The target is a bacterial toxin, or possibly one domain of it.

Target sequence: MYEWDEDKEARNRAKHRIGFSSVWQFEWDTAVYERDDRYDYGEERFRAFGYIGERPFCLVYTPRGENLRIISLRPMHEKEARRYGISKR

Starting antibody Fv, numbered sequentially along each chain: VH: QVQLVESGGGVVKPGGSLRVSCVVSGFTFSSYGMHWVRQAPGKGLEWVSSISRSGRVTNYAESVKGRFTISRDNAKNSLYLQMNSLRAEDTAVYYCARHFLIPGIGGALDPWGQGTLVTVSS VL: QAVVTQPPSVSGAPGQRVIISCTGSGSNNIGNSFVHWYQQLPGTAPKLLIYGDNYRASGVPDRFSGSKSGTSASLAITGLQAEDEADYYCQSNVRNEPRVFGGGTKLTVL

Here is the predicted structure of the unmutated complex.
Amino acid sequence: MYEWDEDKEARNRAKHRIGFSSVWQFEWDTAVYERDDRYDYGEERFRAFGYIGERPFCLVYTPRGENLRIISLRPMHEKEARRYGISKR
Amino acid sequence: QVQLVESGGGVVKPGGSLRVSCVVSGFTFSSYGMHWVRQAPGKGLEWVSSISRSGRVTNYAESVKGRFTISRDNAKNSLYLQMNSLRAEDTAVYYCARHFLIPGIGGALDPWGQGTLVTVSS
Amino acid sequence: QAVVTQPPSVSGAPGQRVIISCTGSGSNNIGNSFVHWYQQLPGTAPKLLIYGDNYRASGVPDRFSGSKSGTSASLAITGLQAEDEADYYCQSNVRNEPRVFGGGTKLTVL
């Protein structure tokens, strides 16, 4: 289901204090989705904005066959959650 | 055979309360998020609320926030919408719909129930 | 309230092609968001037609197609048939408003 580069996971963990394995608890069915076209990555990239537990996260990923390849995972601030329409407040 | 059946609609006075329900069969209810969408007579569709498969994450349209509460009982295959402080503009057919999960692309609404009419009238 | 705009009505004769647009206005840009399309036949519940901009739902004929260009999405119906007479809604996310529907388009088959 999920795959990732271990070096990217380590950098994400150092920067954001969360490992990619937390994506197993990501609430996909209430998430807001968009294409990530900020750059030409040479592949389709997507962002999902949704919850792990009580905290909102931004998840960046790309499809790889039957898997989703996880690229980054970071917490969102409240203002950002409101901007994407997922704030609980 | 997938079925979503709404019930609990009726006539209520402004400021009143009403609970509508949606009973589900033909799929594993606890594996899907759910939505309420409403349609005022002669008007378009308006998304109202969503709830995650566990019931733990809920979202509301700004027009109903603070007045409506979505909930679910996975053991009973049932989705609920508690509507308080009802206003004339809440008059609508209320549909339940399943979150059609498309990992990586996002969710559409499929299938929909046939709706239940809520009329807020003095 | 966020606004996603559709023409109020379109019409075509049997066999013709019609296009229904779906556009966010002002700060309500649908550019990177996914667009879904629903058909609502008279007196019935909506039915999913197109999801993720251009994927057809199960059982939807290939004369229905979706596309997205810039900040506008389109539903095209070719080979128009009498049974296509319905209301059509797009749905997308806009700033601060997830899952917002367009105002709907009434398709009349002449």
């Amino acid at each position: 289901m999920y795959e990732w580069d271990e070096d990217k996971e380590a950098r994400n963990r150092a920067k954001h204090r969360i490992g990619f394995s937390s994506v197993w608890q990501f609430e996909w069915d209430t998430a807001v989705y968009e294409r990530d076209d900020r750059y030409d990555y040479g592949e389709e990239r997507f962002r999902a904005f949704g919850y792990i537990g009580e905290r909102p996260f931004c998840l960046v990923y790309t499809p790889r066959g039957e898997n989703l390849r996880i690229i980054s995972l970071r917490p969102m601030h409240e203002k950002e959650a409101r901007r994407y329409g997922i704030s609980k407040r | 055979q997938v079925q979503l059946v709404e019930s609990g609609g009726g006539v209520v006075k402004p400021g009143g309360s009403l609970r509508v329900s949606c009973v589900v069969s033909g799929f594993t209810f606890s594996s899907y998020g759910m939505h309420w969408v409403r349609q005022a007579p002669g008007k378009g569709l308006e998304w109202v609320s969503s709830i995650s498969r566990s019931g733990r994450v809920t979202n509301y349209a700004e027009s109903v926030k603070g007045r409506f509460t979505i909930s679910r009982d996975n053991a009973k295959n049932s989705l609920y919408l508690q509507m308080n402080s009802l206003r004339a503009e809440d008059t609508a057919v209320y549909y339940c719909a399943r979150h059609f999960l498309i990992p990586g692309i996002g969710g559409a609404l499929d299938p929909w129930g046939q709706g239940t009419l809520v009329t807020v009238s003095s | 309230q966020a606004v996603v705009t559709q023409p109020p009505s379109v019409s075509g004769a049997p066999g013709q092609r019609v296009i229904i647009s779906c556009t966010g206005s002002g700060s309500n840009n649908i550019g990177n968001s996914f667009v879904h399309w629903y058909q609502q036949l008279p007196g019935t519940a909506p039915k999913l037609l197109i999801y993720g901009d251009n994927y057809r739902a199960s059982g939807v004929p290939d004369r229905f197609s979706g596309s997205k260009s810039g900040t506008s999405a389109s539903l095209a119906i070719t080979g128009l048939q009498a049974e296509d007479e319905a209301d059509y809604y797009c749905q997308s996310n806009v700033r601060n408003e997830p899952r917002v529907f367009g105002g709907g388009t009434k398709l009349t088959v002449l």

All structures and binding outcomes described here were predicted by computation rather than measured.

## Step 1: light R99T

Light R99T, in CDR-L3, came out behind the starting design in the prediction. The arginine had made a hydrogen bond to the backbone of target A31, and with threonine the complex could not be modelled reliably. The much shorter side chain probably could not reach that backbone. The starting design remained the current lead.

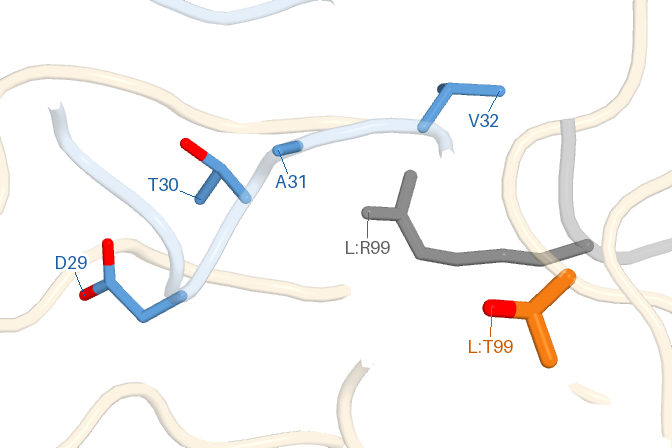
Light R99T near target D29, T30, A31 and V32, with the old side chain in gray, the new one in orange and target residues in blue. The close-ups each come from a single predicted structure, whose polar contacts are dashed; the discussion ignores those that don't recur across predictions.

## Step 2: heavy G107S

Heavy G107S, in CDR-H3, was predicted to be harmless but no help. Glycine only grazed target Y33, and serine did the same. There seemed to be room for a small side chain but little for it to do, and the substitution was not kept.

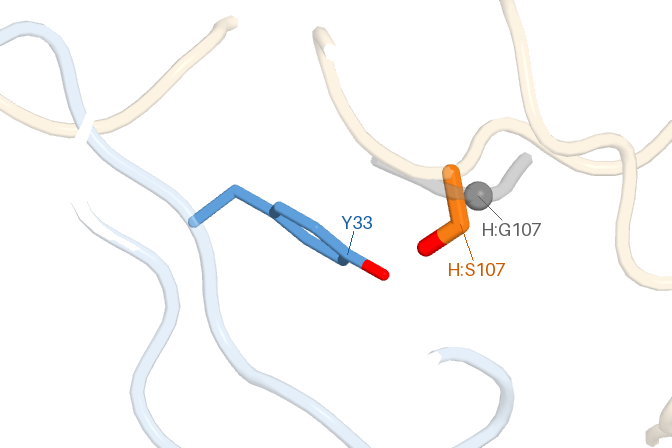
Heavy G107S beside target Y33.

## Step 3: heavy V57L

With heavy V57L, in CDR-H2, the design ranked about level with the current lead. Valine had rested against target E27 and T30. The longer leucine kept E27 and exchanged T30 for target Y51 and K88, while heavy L101 lost its contact with target W28. The gains and losses may have cancelled, and valine stayed.

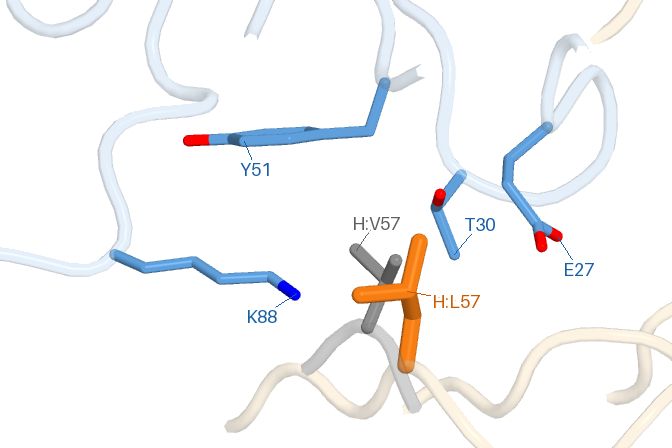
Heavy V57L among target E27, T30, Y51 and K88.

## Step 4: heavy R53I + light G52T

Heavy R53I + light G52T ranked lower, and the pair was dropped. Heavy R53, in CDR-H2, had lain against target D29, holding it with a salt bridge and a backbone hydrogen bond. Light G52, in CDR-L2, had only brushed target R35. The variant had no dependable binding geometry. Isoleucine cannot form a salt bridge, which was a plausible cause, but the threonine may also have contributed.

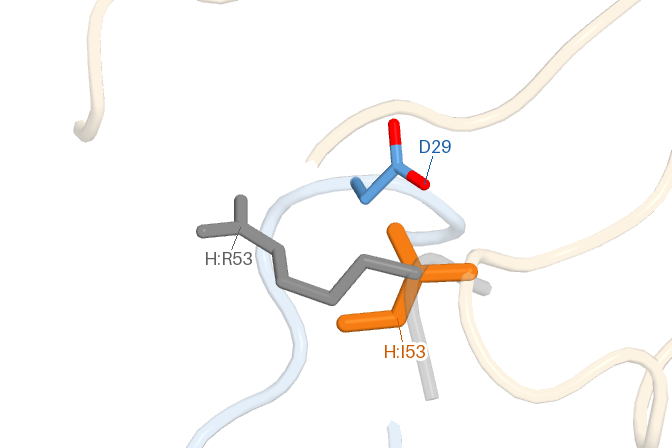
Heavy R53I next to target D29.

## Step 5: heavy H99F + light R95S

The pair heavy H99F + light R95S came out ahead in the prediction and was carried into the current lead. In CDR-H3, phenylalanine still leaned on target D29 but lacked the histidine's hydrogen bond to its backbone. Heavy G104 also lost a backbone hydrogen bond to target Y61.

In CDR-L3, light R95 had pressed against target R83, bringing like charges together, whereas serine made only faint contact. Relief of that repulsion could explain the gain, although this step did not separate the two substitutions.

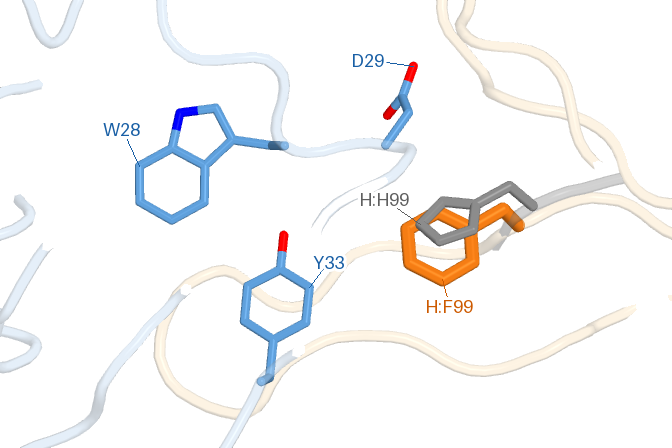
Heavy H99F with target W28, D29 and Y33.

## Step 6: heavy I51V + heavy G104N

Heavy I51V + heavy G104N left the ranking essentially unchanged. Heavy position 51, in CDR-H2, skimmed target T30 with either side chain. In CDR-H3, asparagine settled against target P63, where glycine had been loosely near target F46, Y61, P63 and L68. Light N93 gained a hydrogen bond to the backbone of target Y33, and light P98 met target V32. These new contacts brought no net advantage, so neither substitution was retained.

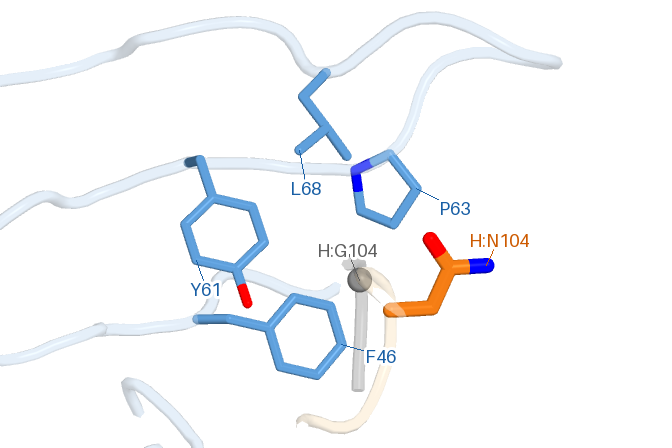
Heavy G104N facing target F46, Y61, P63 and L68.

## Step 7: light S33V + light F34Y

Light S33V + light F34Y, both in CDR-L1, was predicted to be harmful and was discarded. The serine had been marginal to target Y33 and E34, but the phenylalanine had nestled against target Y33, E34, R35 and F46. The variant could not be placed with confidence. A snug site may have had no room for tyrosine's hydroxyl, or the branched valine may have disturbed the loop.

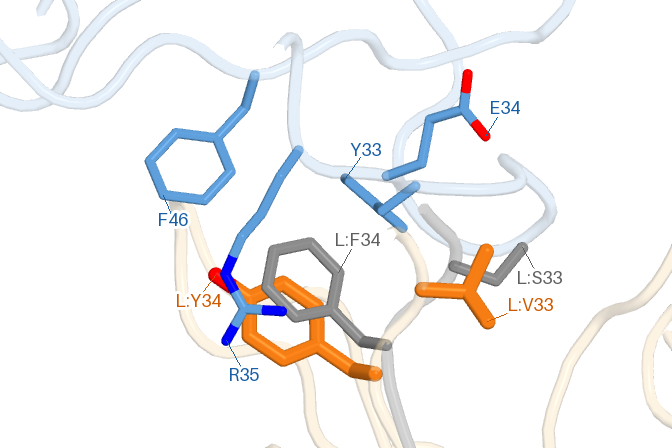
Light S33V + light F34Y near target Y33, E34, R35 and F46.

## Step 8: heavy G33K

Heavy G33K, in CDR-H1, ranked far lower than the current lead and was rejected. Glycine had hydrogen-bonded to target D29 through its backbone, and lysine left no credible model of the complex. A positive charge beside an aspartate can look attractive, but the close backbone approach probably left no space for a long side chain.

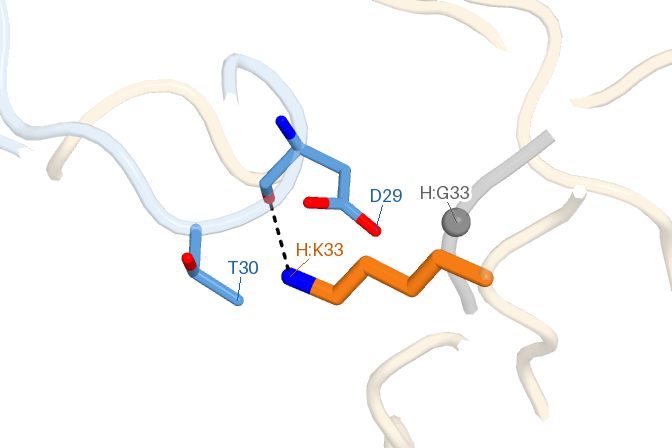
Heavy G33K beside target D29 and T30.

## Step 9: heavy F99K

Heavy F99K fell behind in the prediction, so phenylalanine stayed. Its ring had lain against target D29, and with lysine the binding arrangement became uncertain. Histidine and phenylalanine had both been accommodated here, suggesting that a flat ring suited the space better than a flexible, charged chain.

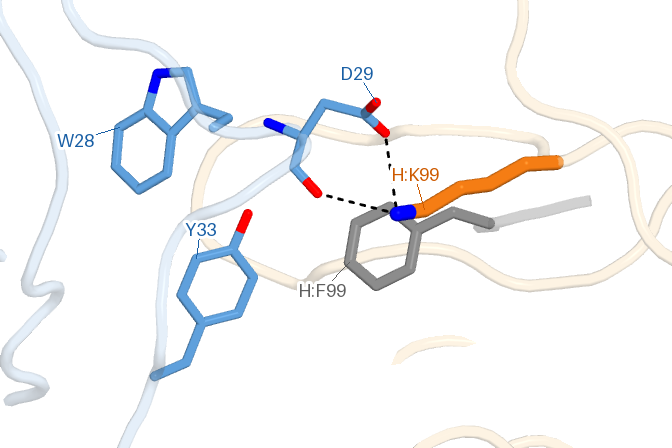
Heavy F99K with target W28, D29 and Y33.

## Step 10: heavy S52R

The prediction for heavy S52R, in CDR-H2, was strongly harmful, and serine was retained. It had made only slight contact with target E27, D29 and T30, yet the arginine variant yielded no trustworthy complex. Crowding probably outweighed any attraction to the acidic residues. A residue with little contact can still matter by being small.

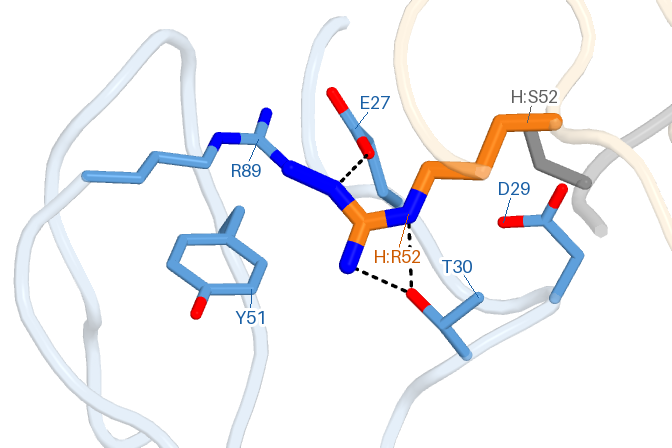
Heavy S52R among target E27, D29, T30, Y51 and R89.

## Step 11: heavy G33R

Heavy G33R ranked lower than the current lead and was set aside. Glycine's backbone hydrogen bond to target D29 gave way to an unresolved binding mode. The penalty was smaller than with lysine, but both results were consistent with too little room for a long side chain.

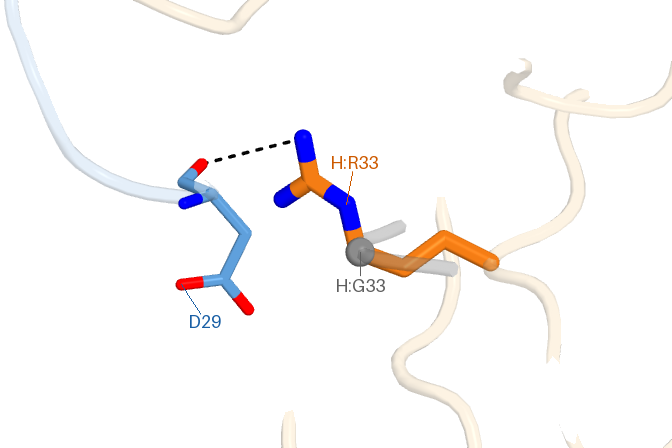
Heavy G33R next to target D29.

## Step 12: heavy R53N

On its own, heavy R53N was predicted to be harmful, so arginine remained. Asparagine can form hydrogen bonds, but it lacks the charge and reach behind arginine's salt bridge to target D29, and the variant found no convincing position on the target. With no accompanying substitution, this was direct evidence that heavy R53 mattered to predicted binding.

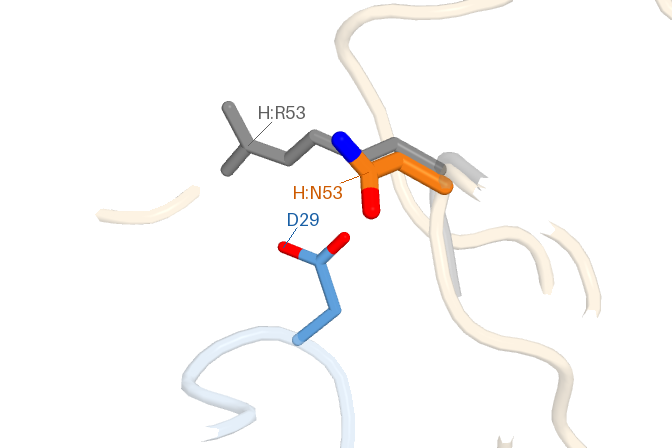
Heavy R53N beside target D29.

## Step 13: light N32I + light F34H

Light N32I + light F34H came out far behind in the prediction and was not kept. The CDR-L1 asparagine had lain against target R35, paired backbone to backbone with it, and hydrogen-bonded to target D37. Isoleucine has no polar side-chain group, and histidine offers a smaller, more polar ring than phenylalanine to target Y33, E34, R35 and F46. No reliable complex emerged, and either substitution could have been responsible.

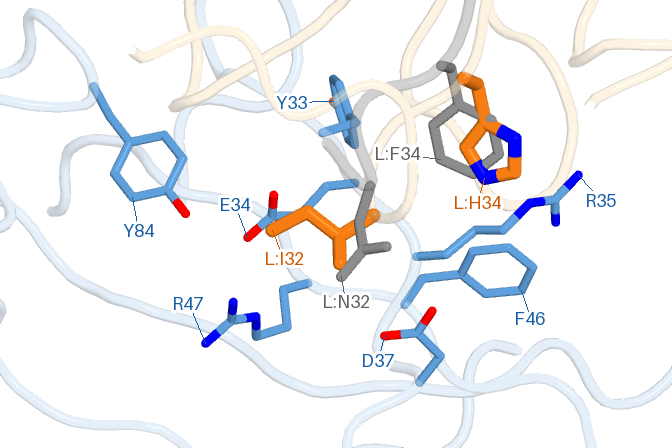
Light N32I + light F34H, with the variant laid onto the earlier design's pose, near target Y33, E34, R35, D37 and F46.

## Step 14: heavy R53K + light R99Q

The design with heavy R53K + light R99Q ranked lower, and both arginines stayed. In the current lead, heavy R53 held target D29 and light R99 hydrogen-bonded to the backbone of target T30. The variant's placement was uncertain. Lysine preserves charge and glutamine can donate hydrogen bonds, but neither has arginine's reach or its flat guanidinium group. That may have mattered at either site or both.

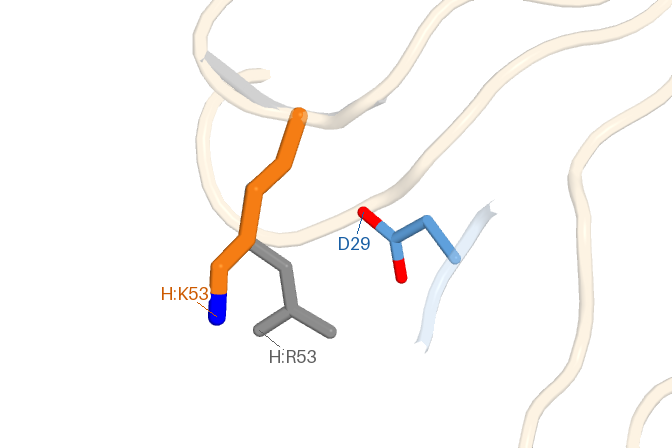
Heavy R53K near target D29, with the variant laid onto the earlier design's pose.

## Step 15: heavy P103G

Heavy P103G, in CDR-H3, was predicted to be helpful and joined the current lead. Proline had only grazed target L68, and glycine was similarly peripheral to target P63 and L68. The gains appeared elsewhere: heavy G104 recovered its backbone hydrogen bond to target Y61, heavy F99 met target Y33, and light G52 formed a backbone hydrogen bond to target R35. Removing proline's rigid ring may have let the loop and its neighbours settle more comfortably.

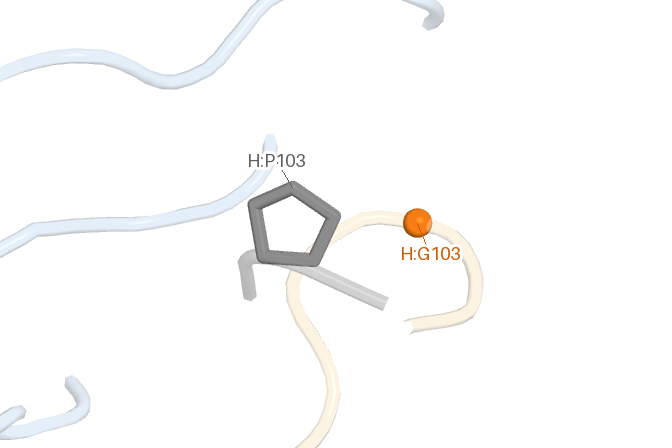
Heavy P103G, with the old binder laid onto the new pose and no target residue close enough to be drawn.

## Step 16: heavy F99H

Heavy F99H, restoring the original histidine, came out far ahead in the prediction and was adopted. Phenylalanine had contacted target D29 and Y33, while histidine kept only D29, without its earlier hydrogen bond. Heavy R56 gained a hydrogen bond to the backbone of target G53, and heavy T58 lost its backbone hydrogen bond to target R89.

These contacts did not explain so large a gain, though a smaller, polar ring may suit the neighbouring aspartate. The result also suggested that light R95S had driven the improvement in step 5, an indirect inference because heavy position 103 had since changed.

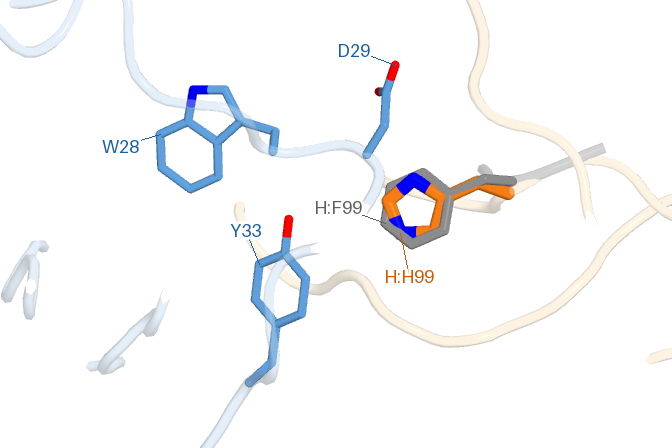
Heavy F99H with target W28, D29 and Y33.

## Step 17: light N54S

Light N54S, in CDR-L2, was predicted to be neutral and was not retained. Asparagine had brushed target R35, and serine made no consistent contact with the target. This peripheral contact appeared dispensable.

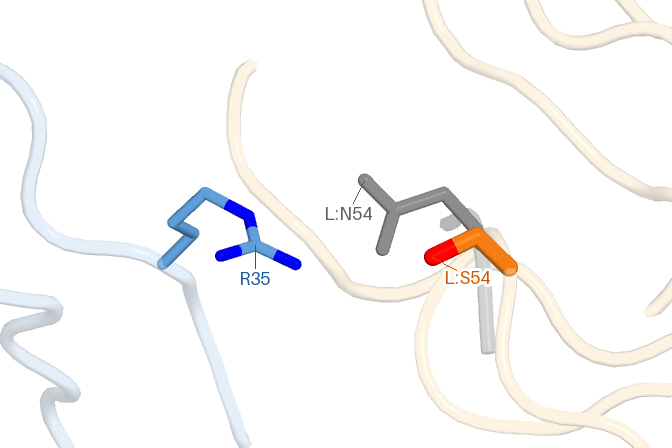
Light N54S near target R35.

## The resulting design

The best design was the lead from step 16, which differed from the start only by heavy P103G + light R95S. It ranked far higher than the starting design, and its interface was predicted with confidence.

Final sequence: VH: QVQLVESGGGVVKPGGSLRVSCVVSGFTFSSYGMHWVRQAPGKGLEWVSSISRSGRVTNYAESVKGRFTISRDNAKNSLYLQMNSLRAEDTAVYYCARHFLIGGIGGALDPWGQGTLVTVSS VL: QAVVTQPPSVSGAPGQRVIISCTGSGSNNIGNSFVHWYQQLPGTAPKLLIYGDNYRASGVPDRFSGSKSGTSASLAITGLQAEDEADYYCQSNVSNEPRVFGGGTKLTVL

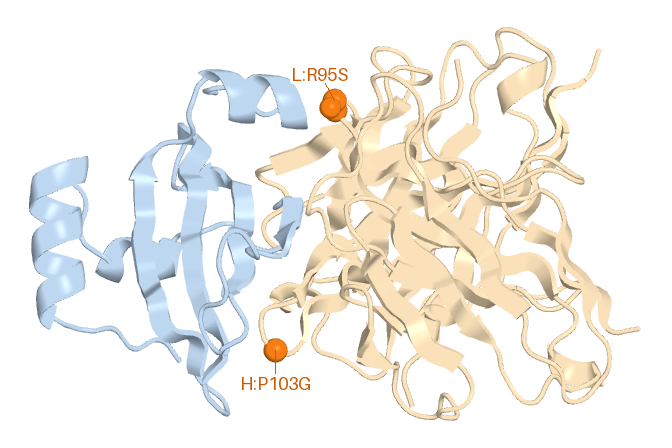
The whole final complex, with the target in pale blue, the binder in pale orange and the side chains that differ from the start as orange spheres.

## What this target wants from a binder

The predictions favored a close fit around target D29: glycine at heavy 33 for a backbone hydrogen bond, arginine at heavy 53 for a salt bridge, histidine at heavy 99, and a small serine at heavy 52. Nearby, they favored a long hydrogen-bond donor, arginine, at light 99 to reach the target backbone at T30 or A31.

Along target Y33 to R35, they favored keeping polar light N32 and aromatic light F34, although both were changed only in pairs. The final model also had salt bridges from light D53 to target R35 and from heavy R56 to target E27, and hydrophobic contacts from heavy L101 to target W28 and Y33 and from heavy I105 to target F46. Those binder positions were never varied.

The predictions also favored flexible glycine at heavy 103 and, less directly, a small neutral residue at light 95 opposite target R83. They argued against placing a like charge beside R83, shortening the anchoring arginines, or forcing lysine or arginine into the tight positions around D29 simply because that patch is acidic.